Researcher: The target is a restriction endonuclease from Bacillus, with this sequence: MEQKIICFSACSSEAYKNFQESVEQPVSVNQLGKNIKVAIQEVDSSLDSVSIWAMRYSPKNQKLWEKIDEGDIALFYGNRKFISYGKIIKTLMCEQTAKNIFGDTIYKLLIIMEKNKAVDQKRDKLWNTFKYSEIARIQGMMIPNIKVQNELLQLHNNNISSLLNDLLEIKDNVG

The starting nanobody, numbered sequentially along its chain, is: EVQLVESGGGLVQAGGSLRLSCVASGITISEHGMAWYRQPPGNERDWVATILDSLTRYADSVKGRFTVSRDNAKNTLYLQMNSLEPEDTATYYCWDLTNDIWGQGTLVTVSS

Modelled complex:
Amino acid sequence: MEQKIICFSACSSEAYKNFQESVEQPVSVNQLGKNIKVAIQEVDSSLDSVSIWAMRYSPKNQKLWEKIDEGDIALFYGNRKFISYGKIIKTLMCEQTAKNIFGDTIYKLLIIMEKNKAVDQKRDKLWNTFKYSEIARIQGMMIPNIKVQNELLQLHNNNISSLLNDLLEIKDNVG
Amino acid sequence: EVQLVESGGGLVQAGGSLRLSCVASGITISEHGMAWYRQPPGNERDWVATILDSLTRYADSVKGRFTVSRDNAKNTLYLQMNSLEPEDTATYYCWDLTNDIWGQGTLVTVSS
Repeated sequence: MEQKIICFSACSSEAYKNFQESVEQPVSVNQLGKNIKVAIQEVDSSLDSVSIWAMRYSPKNQKLWEKIDEGDIALFYGNRKFISYGKIIKTLMCEQTAKNIFGDTIYKLLIIMEKNKAVDQKRDKLWNTFKYSEIARIQGMMIPNIKVQNELLQLHNNNISSLLNDLLEIKDNVG
Repeated sequence: EVQLVESGGGLVQAGGSLRLSCVASGITISEHGMAWYRQPPGNERDWVATILDSLTRYADSVKGRFTVSRDNAKNTLYLQMNSLEPEDTATYYCWDLTNDIWGQGTLVTVSS
């Protein structure tokens, strides 16, 4: 239904390495396993590559992961800044892909995105807008308050890209 | 018809090395995700290594000892196996994970 912004942490050395290898560097759709490739093509057959993230399996993480909707915007935080964002096109649980991409079946809570865009932006405006304390951290996955997001989205004419650019203080220098 | 043919298996003493090859026909190997699996005697098929684009991943049991690579000019996938141990004894299979096509396997026996 309505899109939302979801924050993901890529702060640990392992998380940052995984981010670099499958999110920052997209994976060719033609090189993915048949079940994942078909799932991507059912959503958008024009995609040549995708960014792929994953959450480690636990009952808690599965409940968080189940809150993700197709069309939501993944926003990655690492190295004390926001570093990447992309539109989520599919979530699915897959041990084989977890093994193939992340080297361990525990990463089976997959999040497949359109090729992410790189950013280099401080968190300050987003933190202030959602009234997070200065010591608050993104621990794995965080959804900023949905009621606040929906109110802001309405002010941006339901354009999630406009809201994201405002929250990240991004100046669009290309059309 | 896609066909994968593994070779390079054999008998080797513990501590030794082998390089396995998987020659592909009917596909361009650089355009597909590829993997190595192994089936120890009397056991299920276990994941060994995956190569997707430039990304490589390894099972914990082989990290630092095995290297997956491909030679696009020869349309061949390789598995370089160093510091072999008896626990590495298995039939090794090449897998085109994009088409879900397996090779026939090549037997590796590591003697103590």

Modeller: Every structure and every effect on binding here comes from computation, with nothing measured in an experiment.

Researcher: What happens with alanine in place of Gly33, in the nanobody's CDR1?

Modeller: The glycine makes a backbone-to-backbone hydrogen bond with the target's Gln31. With alanine, the design is a far poorer predicted binder and has no reliable pose. This close approach may leave no room for even a methyl group.

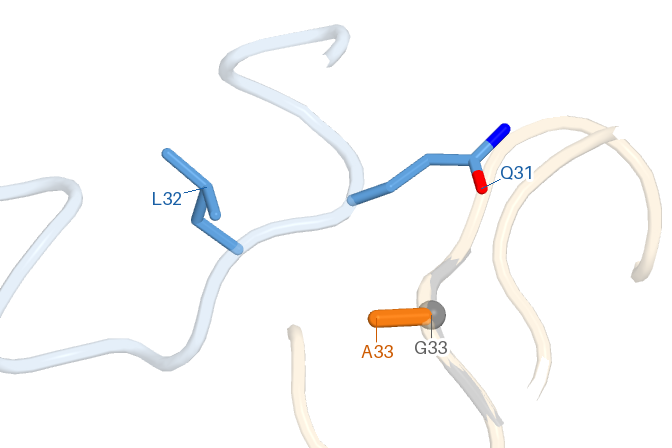
Alanine replacing Gly33, laid onto the earlier pose near target Gln31 and Leu32, with the old side chain gray, the new one orange and target residues blue. Only one of the repeated predictions is pictured each time, with dashes for its possible hydrogen bonds; some don't hold up in repeat predictions, and the text doesn't count them.

Researcher: And isoleucine in place of Arg57, in CDR2?

Modeller: The arginine forms a salt bridge with target Glu21, hydrogen-bonds to the Ile101 backbone and lies against Ile101, Phe102 and Gly103. Predicted binding is about unchanged. Isoleucine keeps only the packing on Ile101, so the polar contacts seem dispensable here. The starting design remains the template.

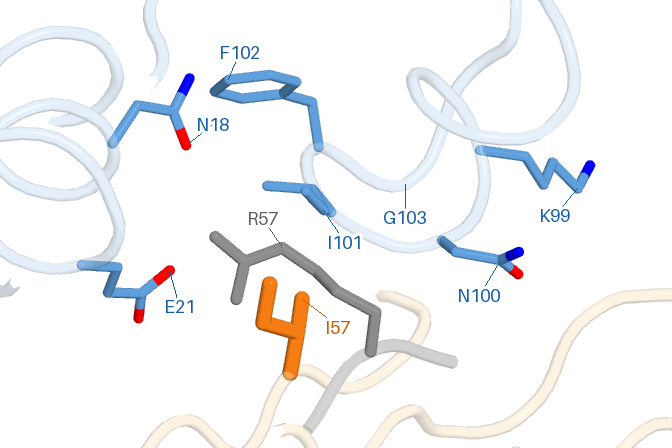
Isoleucine replacing Arg57, with target Glu21, Ile101 and Phe102.

Researcher: What about threonine in place of Leu97, in CDR3?

Modeller: That leucine rests against the target's Leu32. The swap gives a much poorer predicted binder, with no dependable placement. Threonine is shorter and more polar, and probably cannot supply the same hydrophobic contact.

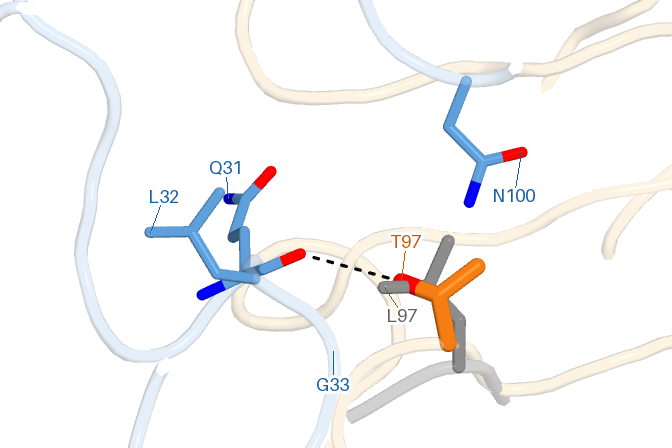
Threonine replacing Leu97, with target Gln31, Leu32 and Asn100.

Researcher: And histidine in place of Leu97?

Modeller: It gives up the same leucine-to-leucine contact and is a poorer predicted binder, though the drop is smaller. The pose is again uncertain. Histidine has more bulk than threonine, but its polar ring may suit target Leu32 badly.

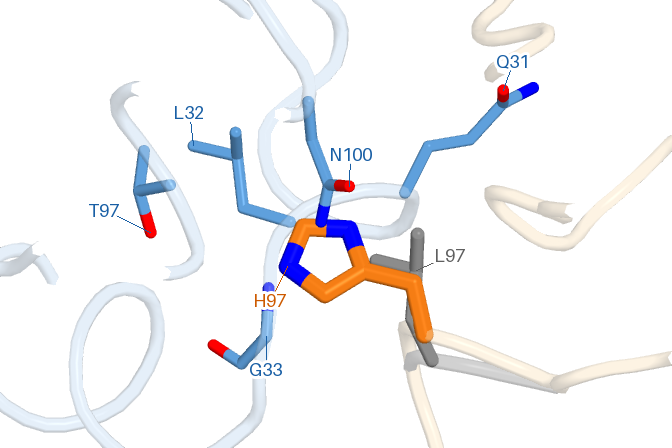
Histidine replacing Leu97, with target Leu32, Thr97 and Asn100.

Researcher: How does phenylalanine in place of Leu55 fare?

Modeller: This CDR2 leucine sits against target Glu21 and Ile101. The design is a better predicted binder and becomes the template. Phenylalanine touches the same residues, perhaps covering them more fully with its ring. Elsewhere, the nanobody's Tyr37 and Thr50 gain hydrogen bonds to target Asn100, its Gly33 loses the bond to Gln31, and its Asp53 lets go of Ser28. Its Lys63 also nears the like-charged target Lys17, so the gain may reflect a broader resettling.

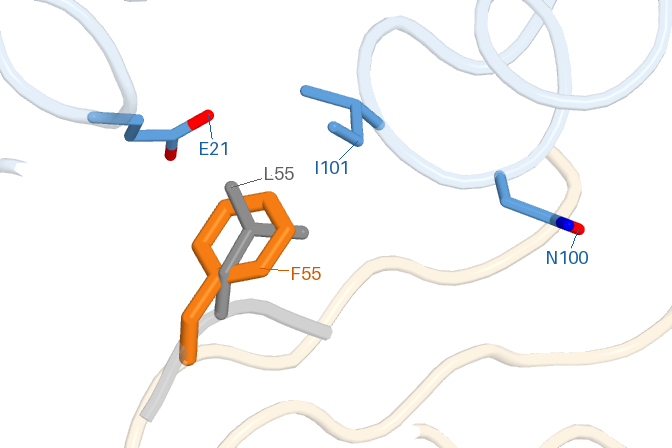
Phenylalanine replacing Leu55, with target Glu21, Asn100 and Ile101.

Researcher: What does threonine in place of His32 do?

Modeller: The histidine, in CDR1, only grazes target Gln31. The result is a comparable predicted binder, and the template stays. Threonine is just as peripheral, which probably explains the indifference, although the nanobody's Arg57 no longer sits near the positive target Lys17.

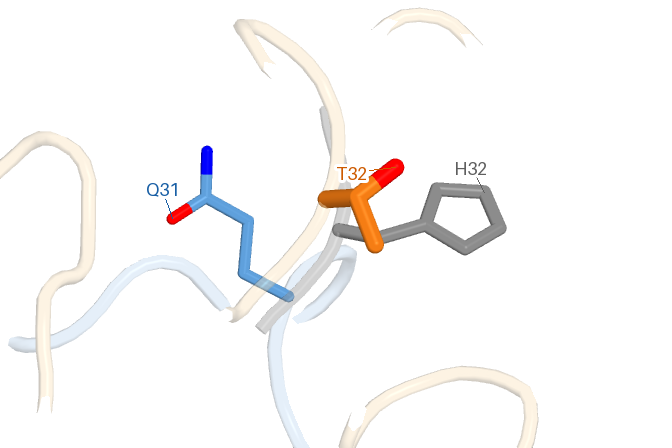
Threonine replacing His32, with target Gln31.

Researcher: And serine in place of Leu52?

Modeller: In the template, this CDR2 leucine leans on target Gln31. Serine makes a far poorer predicted binder that finds no convincing pose. A small polar group likely leaves a gap where the leucine provides nonpolar bulk.

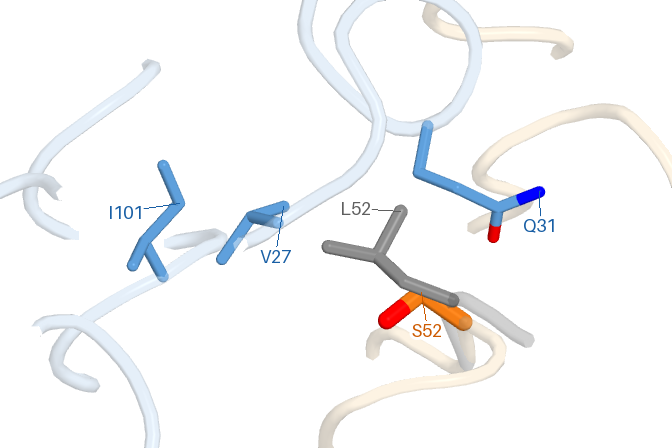
Serine replacing Leu52, with target Val27, Gln31 and Ile101.

Researcher: What about tryptophan in place of Leu97?

Modeller: The leucine now contacts target Leu32 and Asn100. This design is a far better predicted binder and takes over as the template. The indole spreads across the target's Leu32, Gly33, Thr97, Asn100 and Ile101, and the nanobody's Gly33 regains its backbone bond to Gln31. Together with the threonine and histidine results, that suggests a site that rewards a broad, mostly hydrophobic side chain.

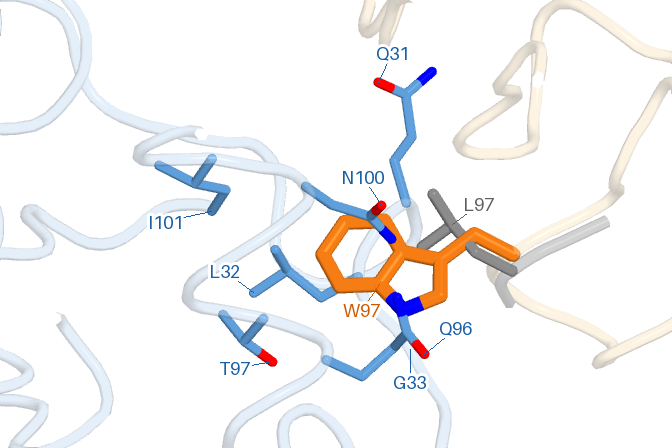
Tryptophan replacing Leu97, with target Leu32, Gly33, Thr97, Asn100 and Ile101.

Researcher: Suppose tyrosine in place of Glu31, serine in place of Gly33 and asparagine in place of Asp53 come together?

Modeller: The nanobody's Glu31 only skims target Asn30 and Gln31. Its Gly33 bonds to the Gln31 backbone, while Asp53 packs against Gln31 and hydrogen-bonds to it through both backbone and side chain. The combination is a much poorer predicted binder. Tyrosine stays marginal, and serine keeps the backbone bond and adds another. Asparagine leaves Gln31 for the backbone of target Pro26. Losing that grip could be costly, as could crowding at nanobody position 33, but no single swap can be blamed.

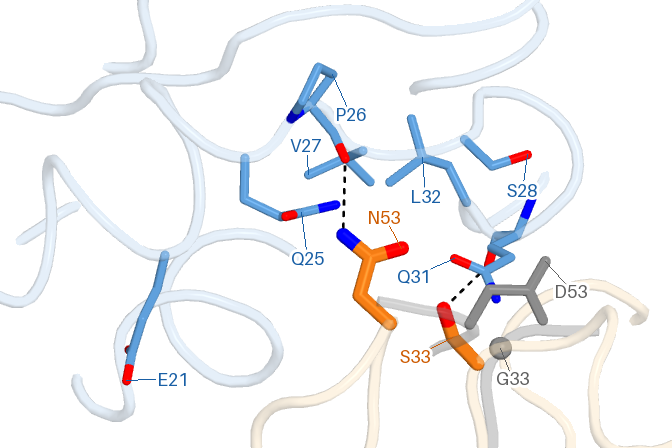
Asparagine replacing Asp53 and serine replacing Gly33, with target Pro26, Ser28 and Gln31.

Researcher: And threonine in place of His32, methionine in place of Leu52 and asparagine in place of Arg57, all at once?

Modeller: Here His32 just brushes target Gln31, and Leu52 scarcely reaches Val27 and Gln31. Arg57 pairs with target Glu21, hydrogen-bonds to Asn18 and the Ile101 backbone, and lies on Phe102. The design is a better predicted binder, and all three swaps enter the template. Threonine remains peripheral, methionine settles against target Val27, Gln31 and Leu32, and asparagine keeps only the Ile101 backbone bond. Flexible methionine may fill the space better, but its share of the gain is not isolated.

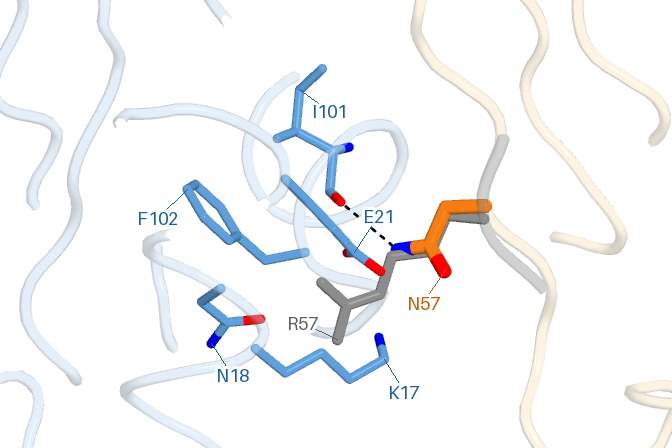
Asparagine replacing Arg57, with target Asn18, Glu21, Ile101 and Phe102.

Researcher: What happens with valine in place of Thr98?

Modeller: This CDR3 threonine hydrogen-bonds to the backbone of target Gln31 and Leu32. The outcome is a far poorer predicted binder. Valine packs against Gln31 but makes neither bond. Since the two side chains are almost the same shape, the missing hydroxyl is the likely cause.

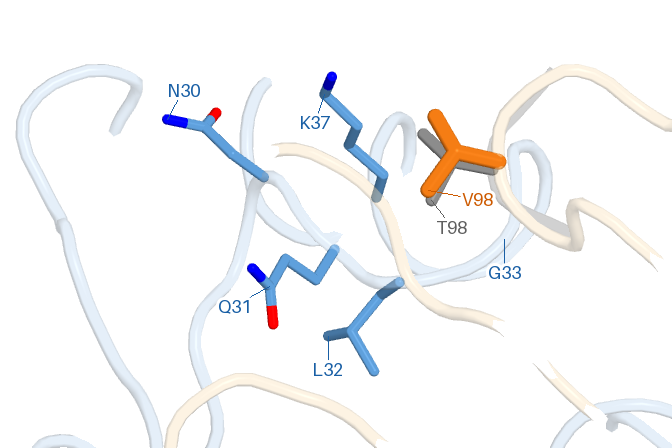
Valine replacing Thr98, with target Asn30, Gln31 and Leu32.

Researcher: And threonine in place of Trp97?

Modeller: The tryptophan covers the target's Leu32, Gly33, Thr97, Asn100 and Ile101. Without it the design is a much poorer predicted binder, and its position on the target is uncertain. Threonine presumably leaves most of that patch bare.

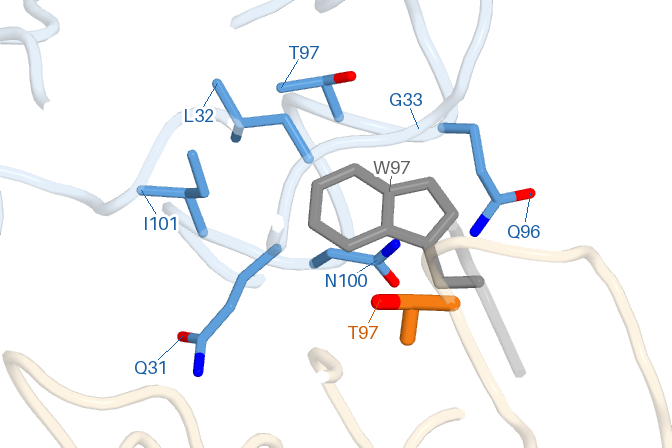
Threonine replacing Trp97, with target Leu32, Gly33, Thr97, Asn100 and Ile101.

Researcher: How about isoleucine in place of Thr98?

Modeller: The threonine's bonds to the backbone of target Gln31 and Leu32 are again at stake. Isoleucine yields a far poorer predicted binder with no trustworthy pose. Like valine it has no hydroxyl, and extra hydrophobic bulk appears to be no substitute.

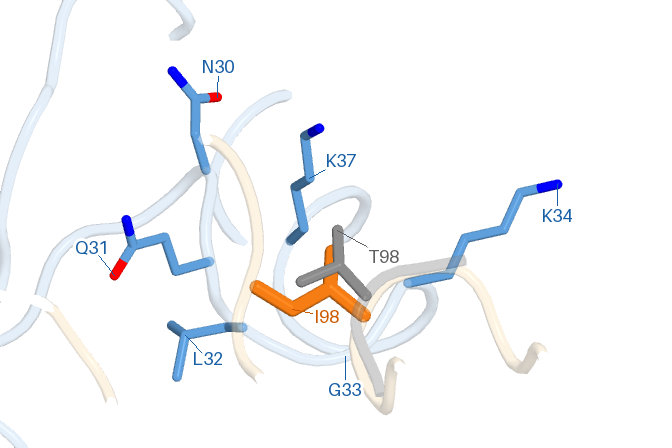
Isoleucine replacing Thr98, laid onto the earlier pose near target Gln31, Leu32 and Gly33.

Researcher: What does tyrosine in place of Asn57 do?

Modeller: The asparagine hydrogen-bonds to the backbone of target Ile101. This design is a poorer predicted binder. Tyrosine loses that bond, but packs on target Glu21 and Ile101 and bonds to Gln25 and the Glu21 backbone. Its CDR2 neighbours adjust: Phe55 moves from target Glu21 to Gln25, Ser54 leaves Gln25, and Asp53 bonds to Ser28 while losing its packing on Gln31. The ring's new contacts may not repay that disturbance.

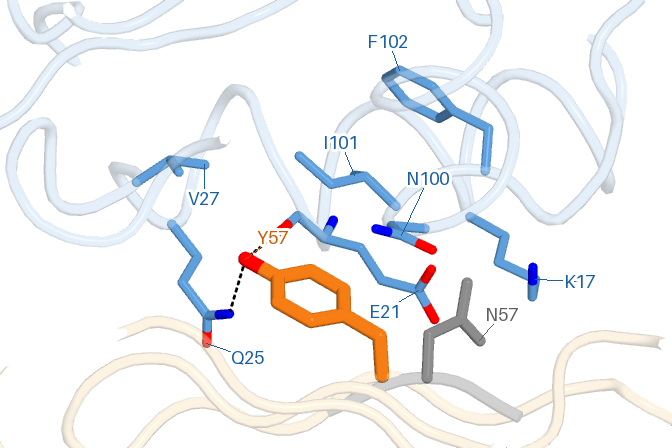
Tyrosine replacing Asn57, with target Glu21, Gln25 and Ile101.

Researcher: And glycine in place of Ser54?

Modeller: The serine, in CDR2, rests on target Gln25. The design is neither a better nor a poorer predicted binder, so the template keeps serine. Glycine hardly reaches Gln25, while the nanobody's Phe55 picks up target Val27. Either the serine contact matters little or the new one offsets it.

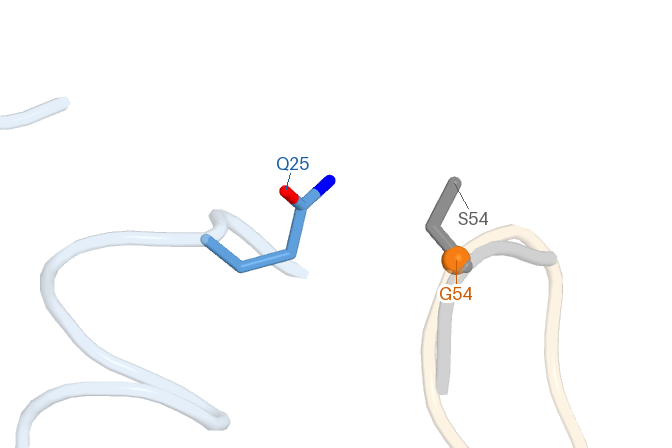
Glycine replacing Ser54, with target Gln25.

Researcher: What about serine in place of Asn57?

Modeller: That exchanges the side chain bonded to the target's Ile101 backbone for a shorter one, and gives a poorer predicted binder. Serine makes only faint contact with target Asn100 and Ile101. Reaching Ile101 without disturbing the loop may be what counts, since isoleucine held level on the starting design with packing alone.

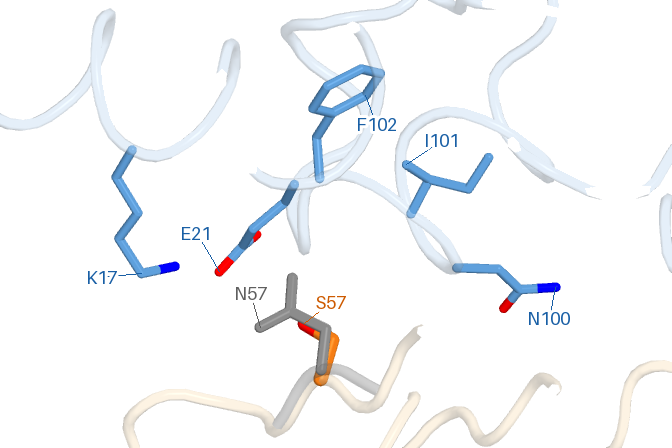
Serine replacing Asn57, with target Asn100 and Ile101.

Researcher: And glutamine in place of Thr98?

Modeller: Threonine holds the backbone of target Gln31 and Leu32, and with glutamine the design is a much poorer predicted binder. The new side chain merely skirts target Asn30, Leu32, Gly33, Lys34 and Lys37, and the nanobody's Ser54 slips off Gln25. Polarity alone seems insufficient, probably because the bonding group must sit at threonine's short reach.

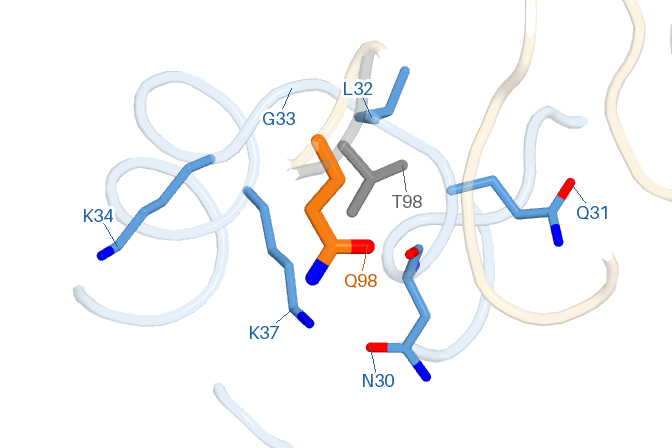
Glutamine replacing Thr98, with target Asn30, Leu32, Gly33, Lys34 and Lys37.

Researcher: How does lysine in place of the nanobody's Gly33 fare?

Modeller: The glycine still has its backbone bond to target Gln31. Lysine makes a far poorer predicted binder, without a credible pose. As with alanine, a side chain probably obstructs the meeting of the two backbones.

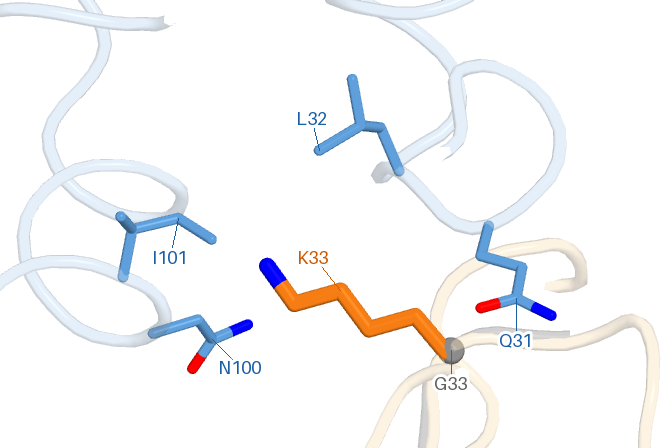
Lysine replacing Gly33, laid onto the earlier pose near target Gln31, Leu32 and Asn100.

Researcher: Which design comes out best overall?

Modeller: It is the template carrying Thr32, Met52, Phe55, Asn57 and Trp97, a far better predicted binder than the start, with a confidently modelled interface. Its sequence is: EVQLVESGGGLVQAGGSLRLSCVASGITISETGMAWYRQPPGNERDWVATIMDSFTNYADSVKGRFTVSRDNAKNTLYLQMNSLEPEDTATYYCWDWTNDIWGQGTLVTVSS

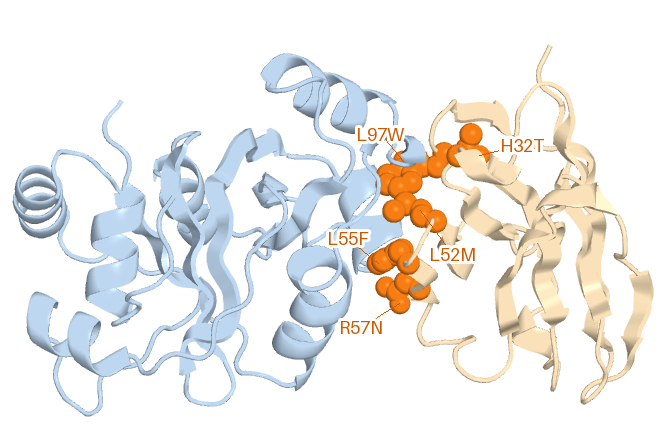
The whole final complex, with the target pale blue, the nanobody pale orange and the side chains that differ from the start as orange spheres.

Researcher: So what does this target want from a binder?

Modeller: The predictions favor nonpolar bulk around target Leu32, Asn100 and Ile101, combined with closely fitted hydrogen bonds at Gln31 and Leu32. On the nanobody, that means tryptophan at 97, phenylalanine at 55, and methionine or leucine at 52. It also means threonine at 98 and glycine at 33, both bonded to the target's backbone. Asp53 holds target Gln31 and looks worth keeping, though it is never changed alone. At nanobody position 57, asparagine reaches the target's Ile101 backbone, and a salt bridge to Glu21 appears optional.

The nanobody's Tyr37, Asp46, Trp47, Thr50 and Trp95 contact the target stretch from Gln96 to Gly103, but their importance is untested. Its positions 32 and 54 tolerate the swaps tried. The predictions argue against adding a side chain at nanobody position 33, small or polar residues at 97, serine at 52, tyrosine or serine at 57, and any swap at 98 that removes the short, well-placed hydroxyl.